Engineer: A helix tyrosine, with a lysine one turn away, marks this site on an HK97 gp10 family phage protein from Sphingobium.

The target is: MKIDFSDIEFNMDEDIELTEAQLLEYVQKTTLDAQRDLILATPIRDGTARRGWVSTTPSKPYEEGVIENNVEYISSLNDGSSKQAPANFVENVVERYNQTGGE

The starting nanobody, numbered sequentially rather than by an antibody scheme, is: QVQLVETGGGLVQAGGSLRLSCAASGSTSSLYSMGWFRQAPGKEREFVATILWIGSKTYYADSVKGRFTISRDNGKNMVYLQMHSLKPEDTAIYYCAAALTLTVRREEAFDYWGQGTQVTVSS

Predicted starting complex, target first:
Amino acid sequence: MKIDFSDIEFNMDEDIELTEAQLLEYVQKTTLDAQRDLILATPIRDGTARRGWVSTTPSKPYEEGVIENNVEYISSLNDGSSKQAPANFVENVVERYNQTGGE
Amino acid sequence: QVQLVETGGGLVQAGGSLRLSCAASGSTSSLYSMGWFRQAPGKEREFVATILWIGSKTYYADSVKGRFTISRDNGKNMVYLQMHSLKPEDTAIYYCAAALTLTVRREEAFDYWGQGTQVTVSS
Repeated sequence: MKIDFSDIEFNMDEDIELTEAQLLEYVQKTTLDAQRDLILATPIRDGTARRGWVSTTPSKPYEEGVIENNVEYISSLNDGSSKQAPANFVENVVERYNQTGGE
Repeated sequence: QVQLVETGGGLVQAGGSLRLSCAASGSTSSLYSMGWFRQAPGKEREFVATILWIGSKTYYADSVKGRFTISRDNGKNMVYLQMHSLKPEDTAIYYCAAALTLTVRREEAFDYWGQGTQVTVSS
């Protein structure tokens, strides 16, 4: 399972003007915060799945942050196979960080 | 995960001053935007001011520019709205709001809301 934070600059309020360094810092921190929340949302009894979340933060402006989990059953967990996590818990976490205030 | 509590509301005469405080608790390290909205009787809730954690950027509704100042402590725990030159038109319930993303004025982009504090400006 691979999640990227593409278009994060297009989802910001148009009034916001960031330097390239500020945008990079924002994407880096957002990626790490989302990884933490994915770990916390993963069934607590499944240490393998929880440890499976790996992030790659960008090193240059306009690169996306990436979070991956290559545990073979991670999609089944996200479909609600465990009572410790609802279906679509991955999407629920990601929406908190990629949400825009308007259409 | 984040709880917001407003304090400092009350009754004040026109031309007076008031300072609102918003205390955030919980997972506050993830907040990028905090701000104030207000709702007057019979009106829709409107944007007042927002402060971003990046670049110390602040934004104001035109109706409060030059009279209101939004500020924060060094952490992500406290945001203040200093109000000067208050007018009867400023009478409203003032809500603190916080977001996980960079946003300024779009209500739907704010993830957490306080219960509000009443500000009443008499003539």

Analyst: Those are target Y26 and K29, beside a loop carrying acidic D13 and D15 and hydrophobic M12, I16 and L18. Every structure and outcome here is computed, with nothing measured. Each round builds on the best design so far, the reference.

Engineer: Assess whether S30A, G55R and V104I damage binding. S30 hydrogen-bonds to target R36, G55 grazes target Q22, and V104 contacts target D13 and I16.

Analyst: They do; predicted binding suffers. No reliable pose emerges, but isoleucine may crowd the target loop.

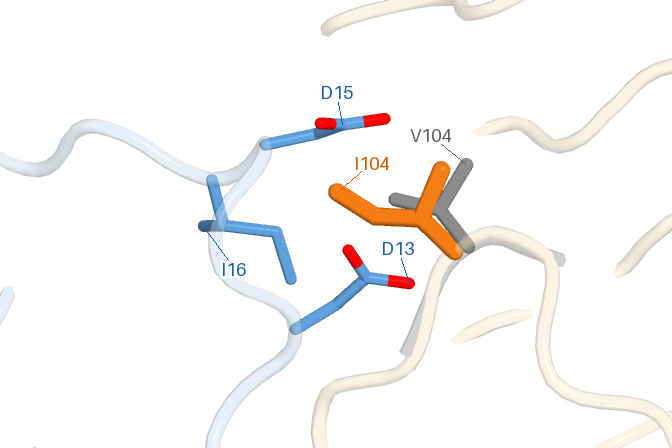
V104I is overlaid on the reference pose, with the old side chain gray, the new orange, and target D13, D15 and I16 blue. In every panel, a dashed line is a polar contact in that particular model; the discussion ignores those that don't recur across predictions.

Engineer: What happens with S30E, Y32R, L52R and T101N? On the target, S30 bonds to R36, Y32 rests against Y26 and K29, L52 against I16, and T101 against Y97.

Analyst: Predicted binding deteriorates. The new contacts are uncertain, though arginines plausibly suit these hydrophobic spots poorly.

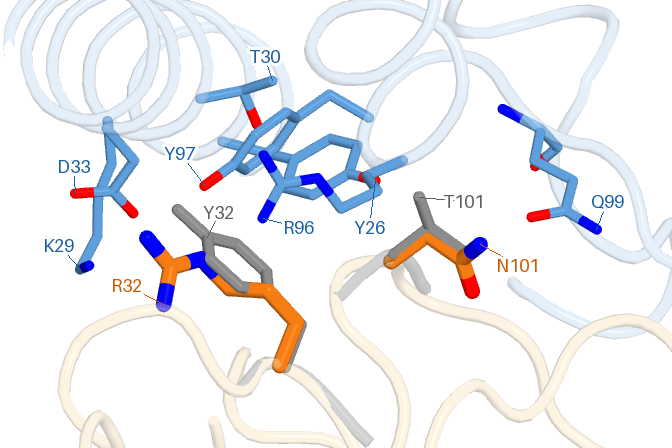
Y32R and T101N are overlaid on the reference pose near target Y26, K29 and Y97.

Engineer: True or false: S29Q, Y32I, Y59W and R106Y strengthen binding. S29 bonds to target K29 and R36, Y32 meets target Y26, Y59 meets target D15, and R106 pairs with target D13.

Analyst: False; modelled binding gets weaker. Without a dependable pose, the cause stays open.

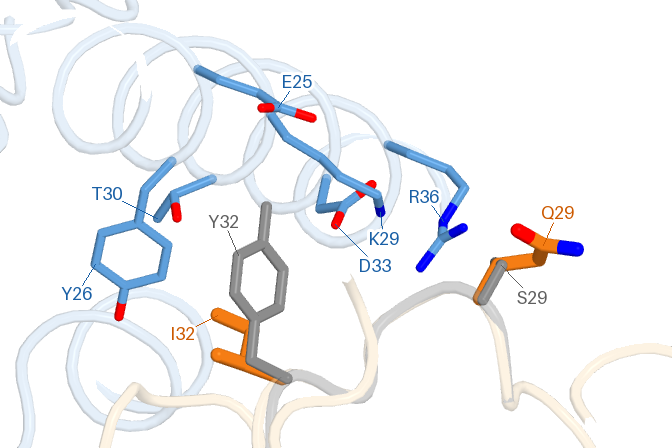
Y32I and S29Q are overlaid on the reference pose near target Y26, K29 and R36.

Engineer: Assess whether L100E, V104T and A109G do harm. L100 lies against target R96, V104 against target D13 and I16, and A109 has no lasting partner.

Analyst: They do; computed binding suffers. Two polar replacements may sacrifice hydrophobic packing, though their placement is unresolved.

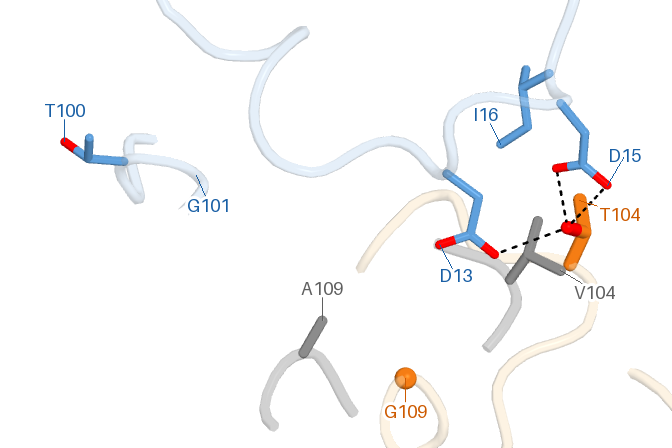
V104T and A109G appear with target D13, I16 and T100.

Engineer: What follows from S30K, I54L and R105Y? S30 bonds to target R36, I54 touches target Q22 and Y26, and R105 forms a salt bridge with target D15.

Analyst: Binding is expected to deteriorate. The geometry is unclear, but tyrosine cannot keep that bridge, and lysine may repel target R36.

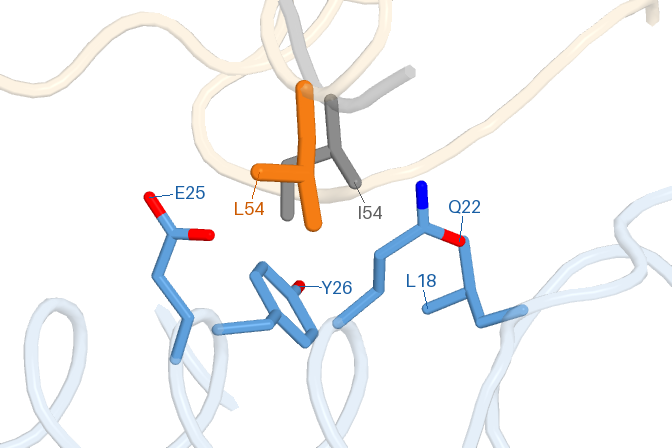
I54L is overlaid on the reference pose near target L18, Q22 and Y26.

Engineer: True or false: S29Y, Y32A and I54F strengthen binding. On the target, S29 bonds to K29 and R36, Y32 contacts Y26 and K29, and I54 contacts Q22 and Y26.

Analyst: True, predicted binding improves, and this becomes the reference. Y29 keeps the backbone bond to target K29, lies along target D33, R36 and D37, and hydrogen-bonds to the last. A32 only brushes target Y26, while F54 meets target L18 and Q22. Binder S30, W53 and R106 also gain contacts. Shrinking position 32 may let the new rings settle, but no change is tested alone.

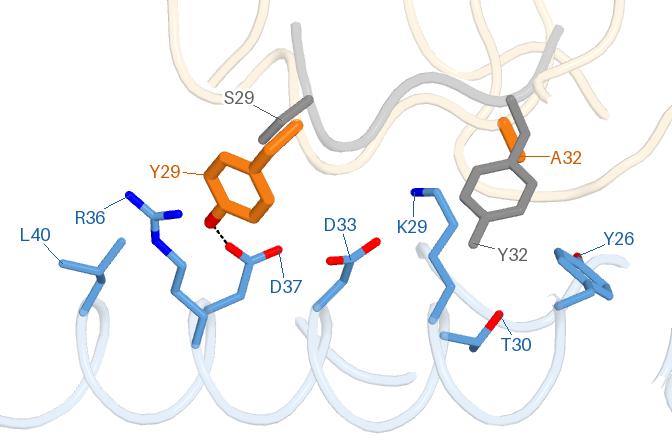
S29Y and Y32A appear with target Y26, D33, R36 and D37.

Engineer: Assess whether S30W, L31D, L102V and A109Q damage binding. S30 now touches target Y97, L31 grazes target K29, L102 nestles among target M12, L18 and Y26, and A109 is unengaged.

Analyst: They do; modelled binding suffers badly. No pose is trustworthy, but valine may be too short for that hydrophobic cluster.

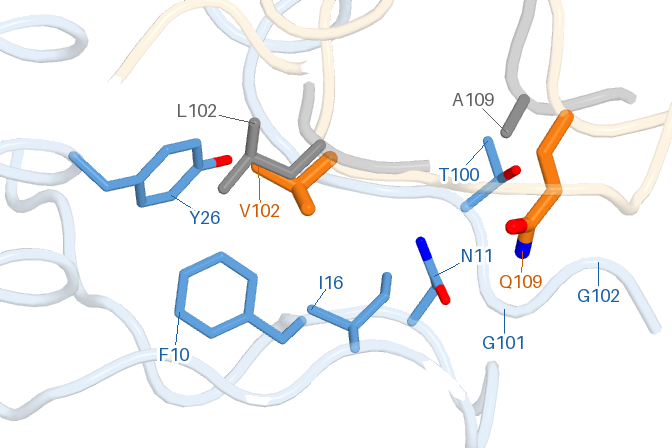
L102V and A109Q appear with target N11, I16 and Y26.

Engineer: What happens with A32M, T103Y and R106L? A32 skims target Y26, T103 hydrogen-bonds to target D13, and R106 contacts target D13 and the N11 backbone.

Analyst: Predicted binding deteriorates sharply. Added bulk at 32 and 103 could obstruct the fit, although the contacts cannot be read.

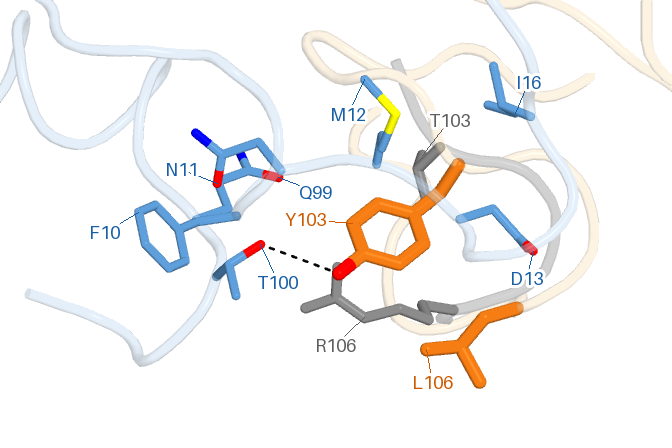
T103Y and R106L appear with target N11, M12 and D13.

Engineer: True or false: Y29H, F54N, D111Q and Y112Q strengthen binding. Y29 lines target D33, R36 and D37, F54 covers target L18 and Q22, and the others lack steady partners.

Analyst: False; computed binding gets far weaker. The arrangement is uncertain, but small, polar asparagine probably cannot replace the ring against target L18.

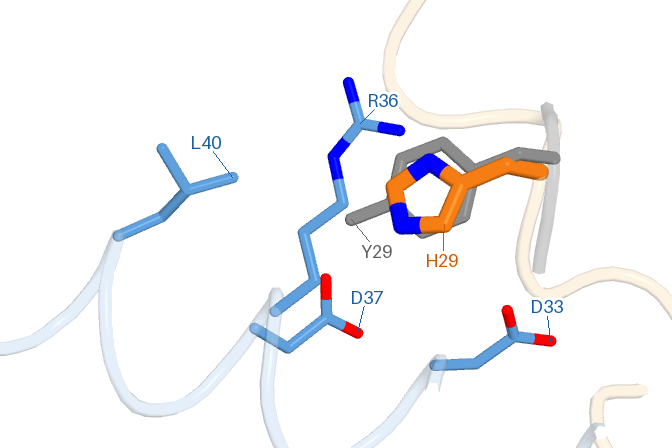
Y29H is overlaid on the reference pose near target D33, R36 and D37.

Engineer: Assess whether Y29I, F54L and L102I do harm. Y29 and F54 have those same partners, and L102 sits against target M12, L18 and Y26.

Analyst: They do; predicted binding falls steeply, leaving no convincing pose. All three replacements are hydrophobic, suggesting that shape matters too.

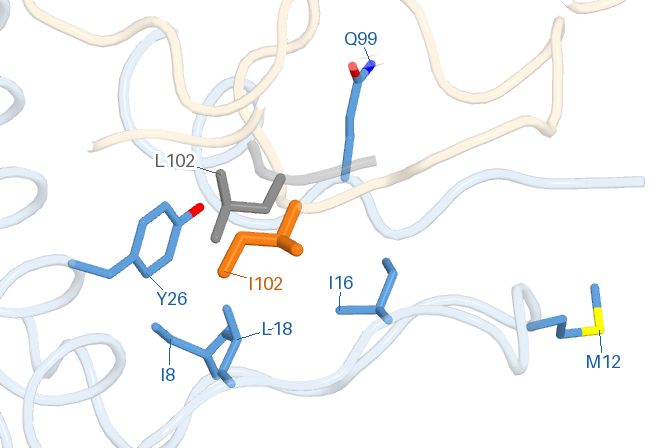
L102I appears with target M12, L18 and Y26.

Engineer: What happens with L52V, W53D, T103V and R106I? On the target, L52 touches I16, W53 touches E25 and K29, T103 bonds to D13, and R106 contacts N11 and D13.

Analyst: Modelled binding deteriorates. Placement is doubtful, but aspartate may repel target E25, and valine lacks threonine's hydrogen-bonding hydroxyl.

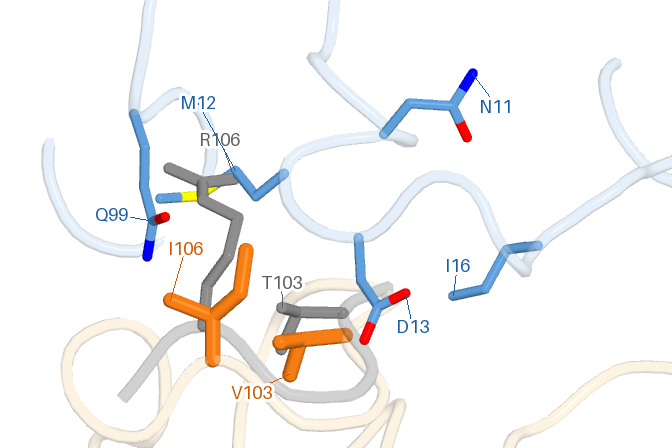
R106I and T103V appear with target N11 and D13.

Engineer: True or false: A32M, Y59V and V104R strengthen binding. A32 grazes target Y26, Y59 rests on target D15, and V104 contacts target D13 and I16.

Analyst: False; expected binding gets much weaker. No clear pose results; despite the nearby acids, arginine may be too long for valine's place.

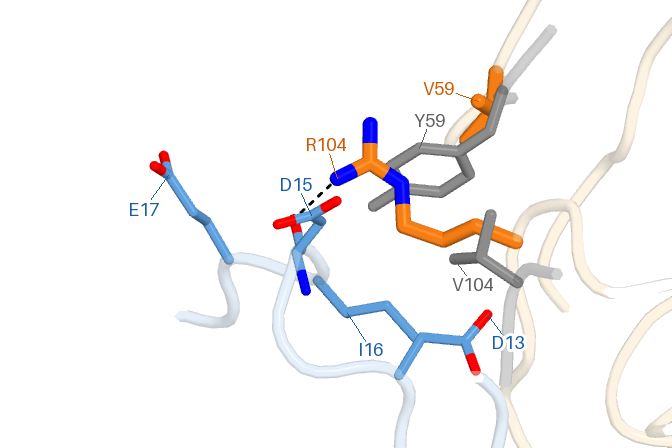
V104R and Y59V appear with target D13, D15 and I16.

Engineer: Assess whether F54V, Y59F, L102F and T103I damage binding. Their target partners are L18 and Q22 for F54, D15 for Y59, the Y26 cluster for L102, and D13 for T103.

Analyst: They do; predicted binding suffers greatly. Valine may underfill one spot while F102 overfills another, though the structure is unsettled.

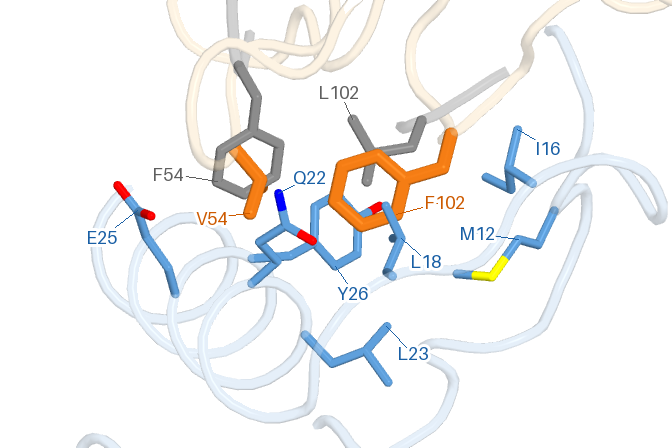
L102F and F54V appear with target M12, L18, Q22 and Y26.

Engineer: What happens with Y29E, S30N, W53Y and T101I? On the target, Y29 contacts K29, D33, R36 and D37, S30 touches Y97, W53 touches E25 and K29, and T101 touches Y97 and Q99.

Analyst: Computed binding improves, making this the reference. E29 keeps only the backbone bond to target K29, but N30 hydrogen-bonds to target K29, R36, D37 and Y97. Y53 leans on target K29, and I101 on target Y97. Binder L31 and Y112 gain hydrogen bonds, while R105 and R106 lose some. Asparagine's amide, both donor and acceptor, may suit this polar patch, though its share is not isolated.

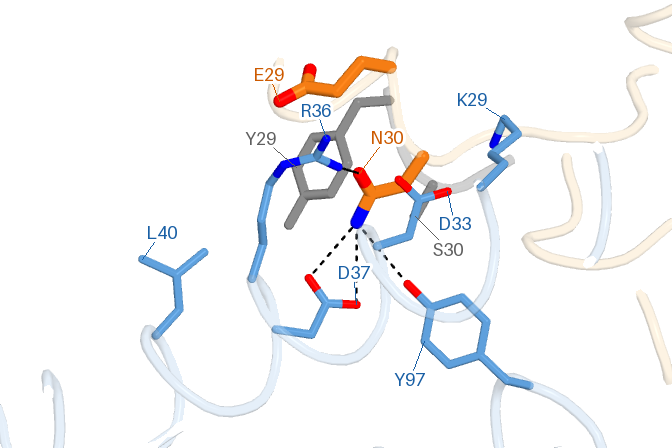
Y29E and S30N appear with target K29, R36, D37 and Y97.

Engineer: True or false: F54P, Y59V and L102I strengthen binding. F54 covers target L18, Q22 and Y26, Y59 meets target D15 and I16, and L102 occupies its cluster.

Analyst: False; predicted binding gets far weaker. With no credible pose, I can only suspect the lost rings and altered branching at 102.

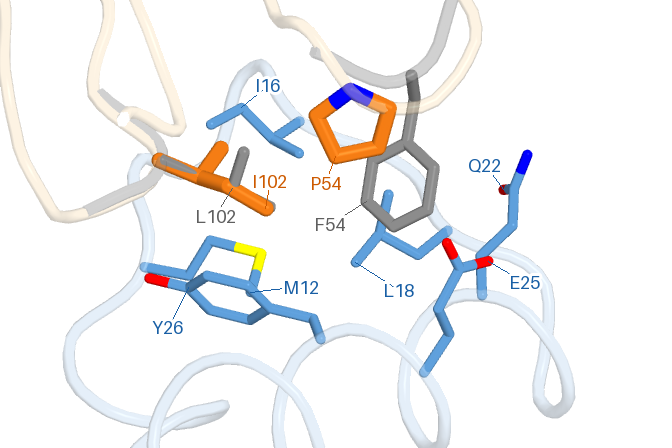
L102I and F54P are overlaid on the reference pose near target M12, L18 and Y26.

Engineer: Assess whether L31F, R106N and A109Q do harm. L31's backbone bonds to target K29, R106 just reaches target D13, and A109 has no regular partner.

Analyst: They don't; modelled binding improves, and all three are kept. F31 grazes target K29, N106 holds no steady contact, and Q109 brushes target N11 and Q99. Binder F54 gains target E25, while E29 and N30 lose some contacts. These shifts don't explain the gain.

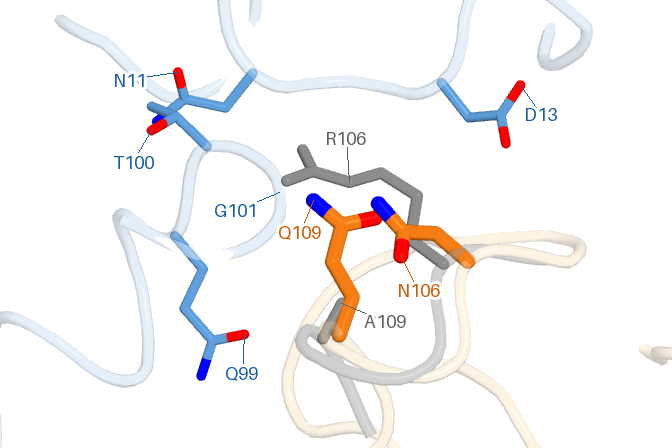
R106N and A109Q appear with target N11, D13 and Q99.

Engineer: Which design is best overall?

Analyst: That last one, predicted to bind far better than the start, with moderate confidence in its interface. It carries S29E, S30N, L31F, Y32A, W53Y, I54F, T101I, R106N and A109Q.

Its sequence is: QVQLVETGGGLVQAGGSLRLSCAASGSTENFASMGWFRQAPGKEREFVATILYFGSKTYYADSVKGRFTISRDNGKNMVYLQMHSLKPEDTAIYYCAAALILTVRNEEQFDYWGQGTQVTVSS

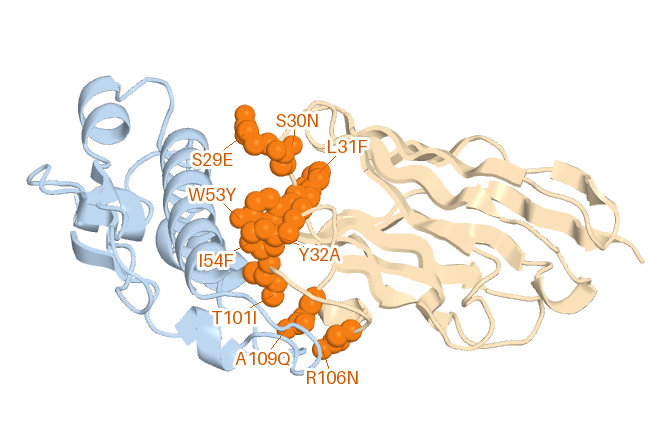
The final complex shows the target in pale blue and the binder in pale orange, with side chains that differ from the start as orange spheres.

Engineer: What does this target want from a binder?

Analyst: The predictions favor well-fitted hydrophobic side chains: leucine at 102 against target M12, L18 and Y26, phenylalanine at 54 against target L18, Q22 and E25, L52 and V104 on target I16, and L100 and I101 on target Y97. Around them, binder E29 forms a salt bridge with target R36, N30 and Y53 meet target K29, R105 and Y59 engage target D15, and K57 bonds to the backbone of target E17.

Because the changes come in groups, single-position rules remain inferences. Still, the predictions favor keeping position 32 small, and avoiding reshaped side chains at 102 or 104, loss of the ring at 54, or loss of the positive charge at 105.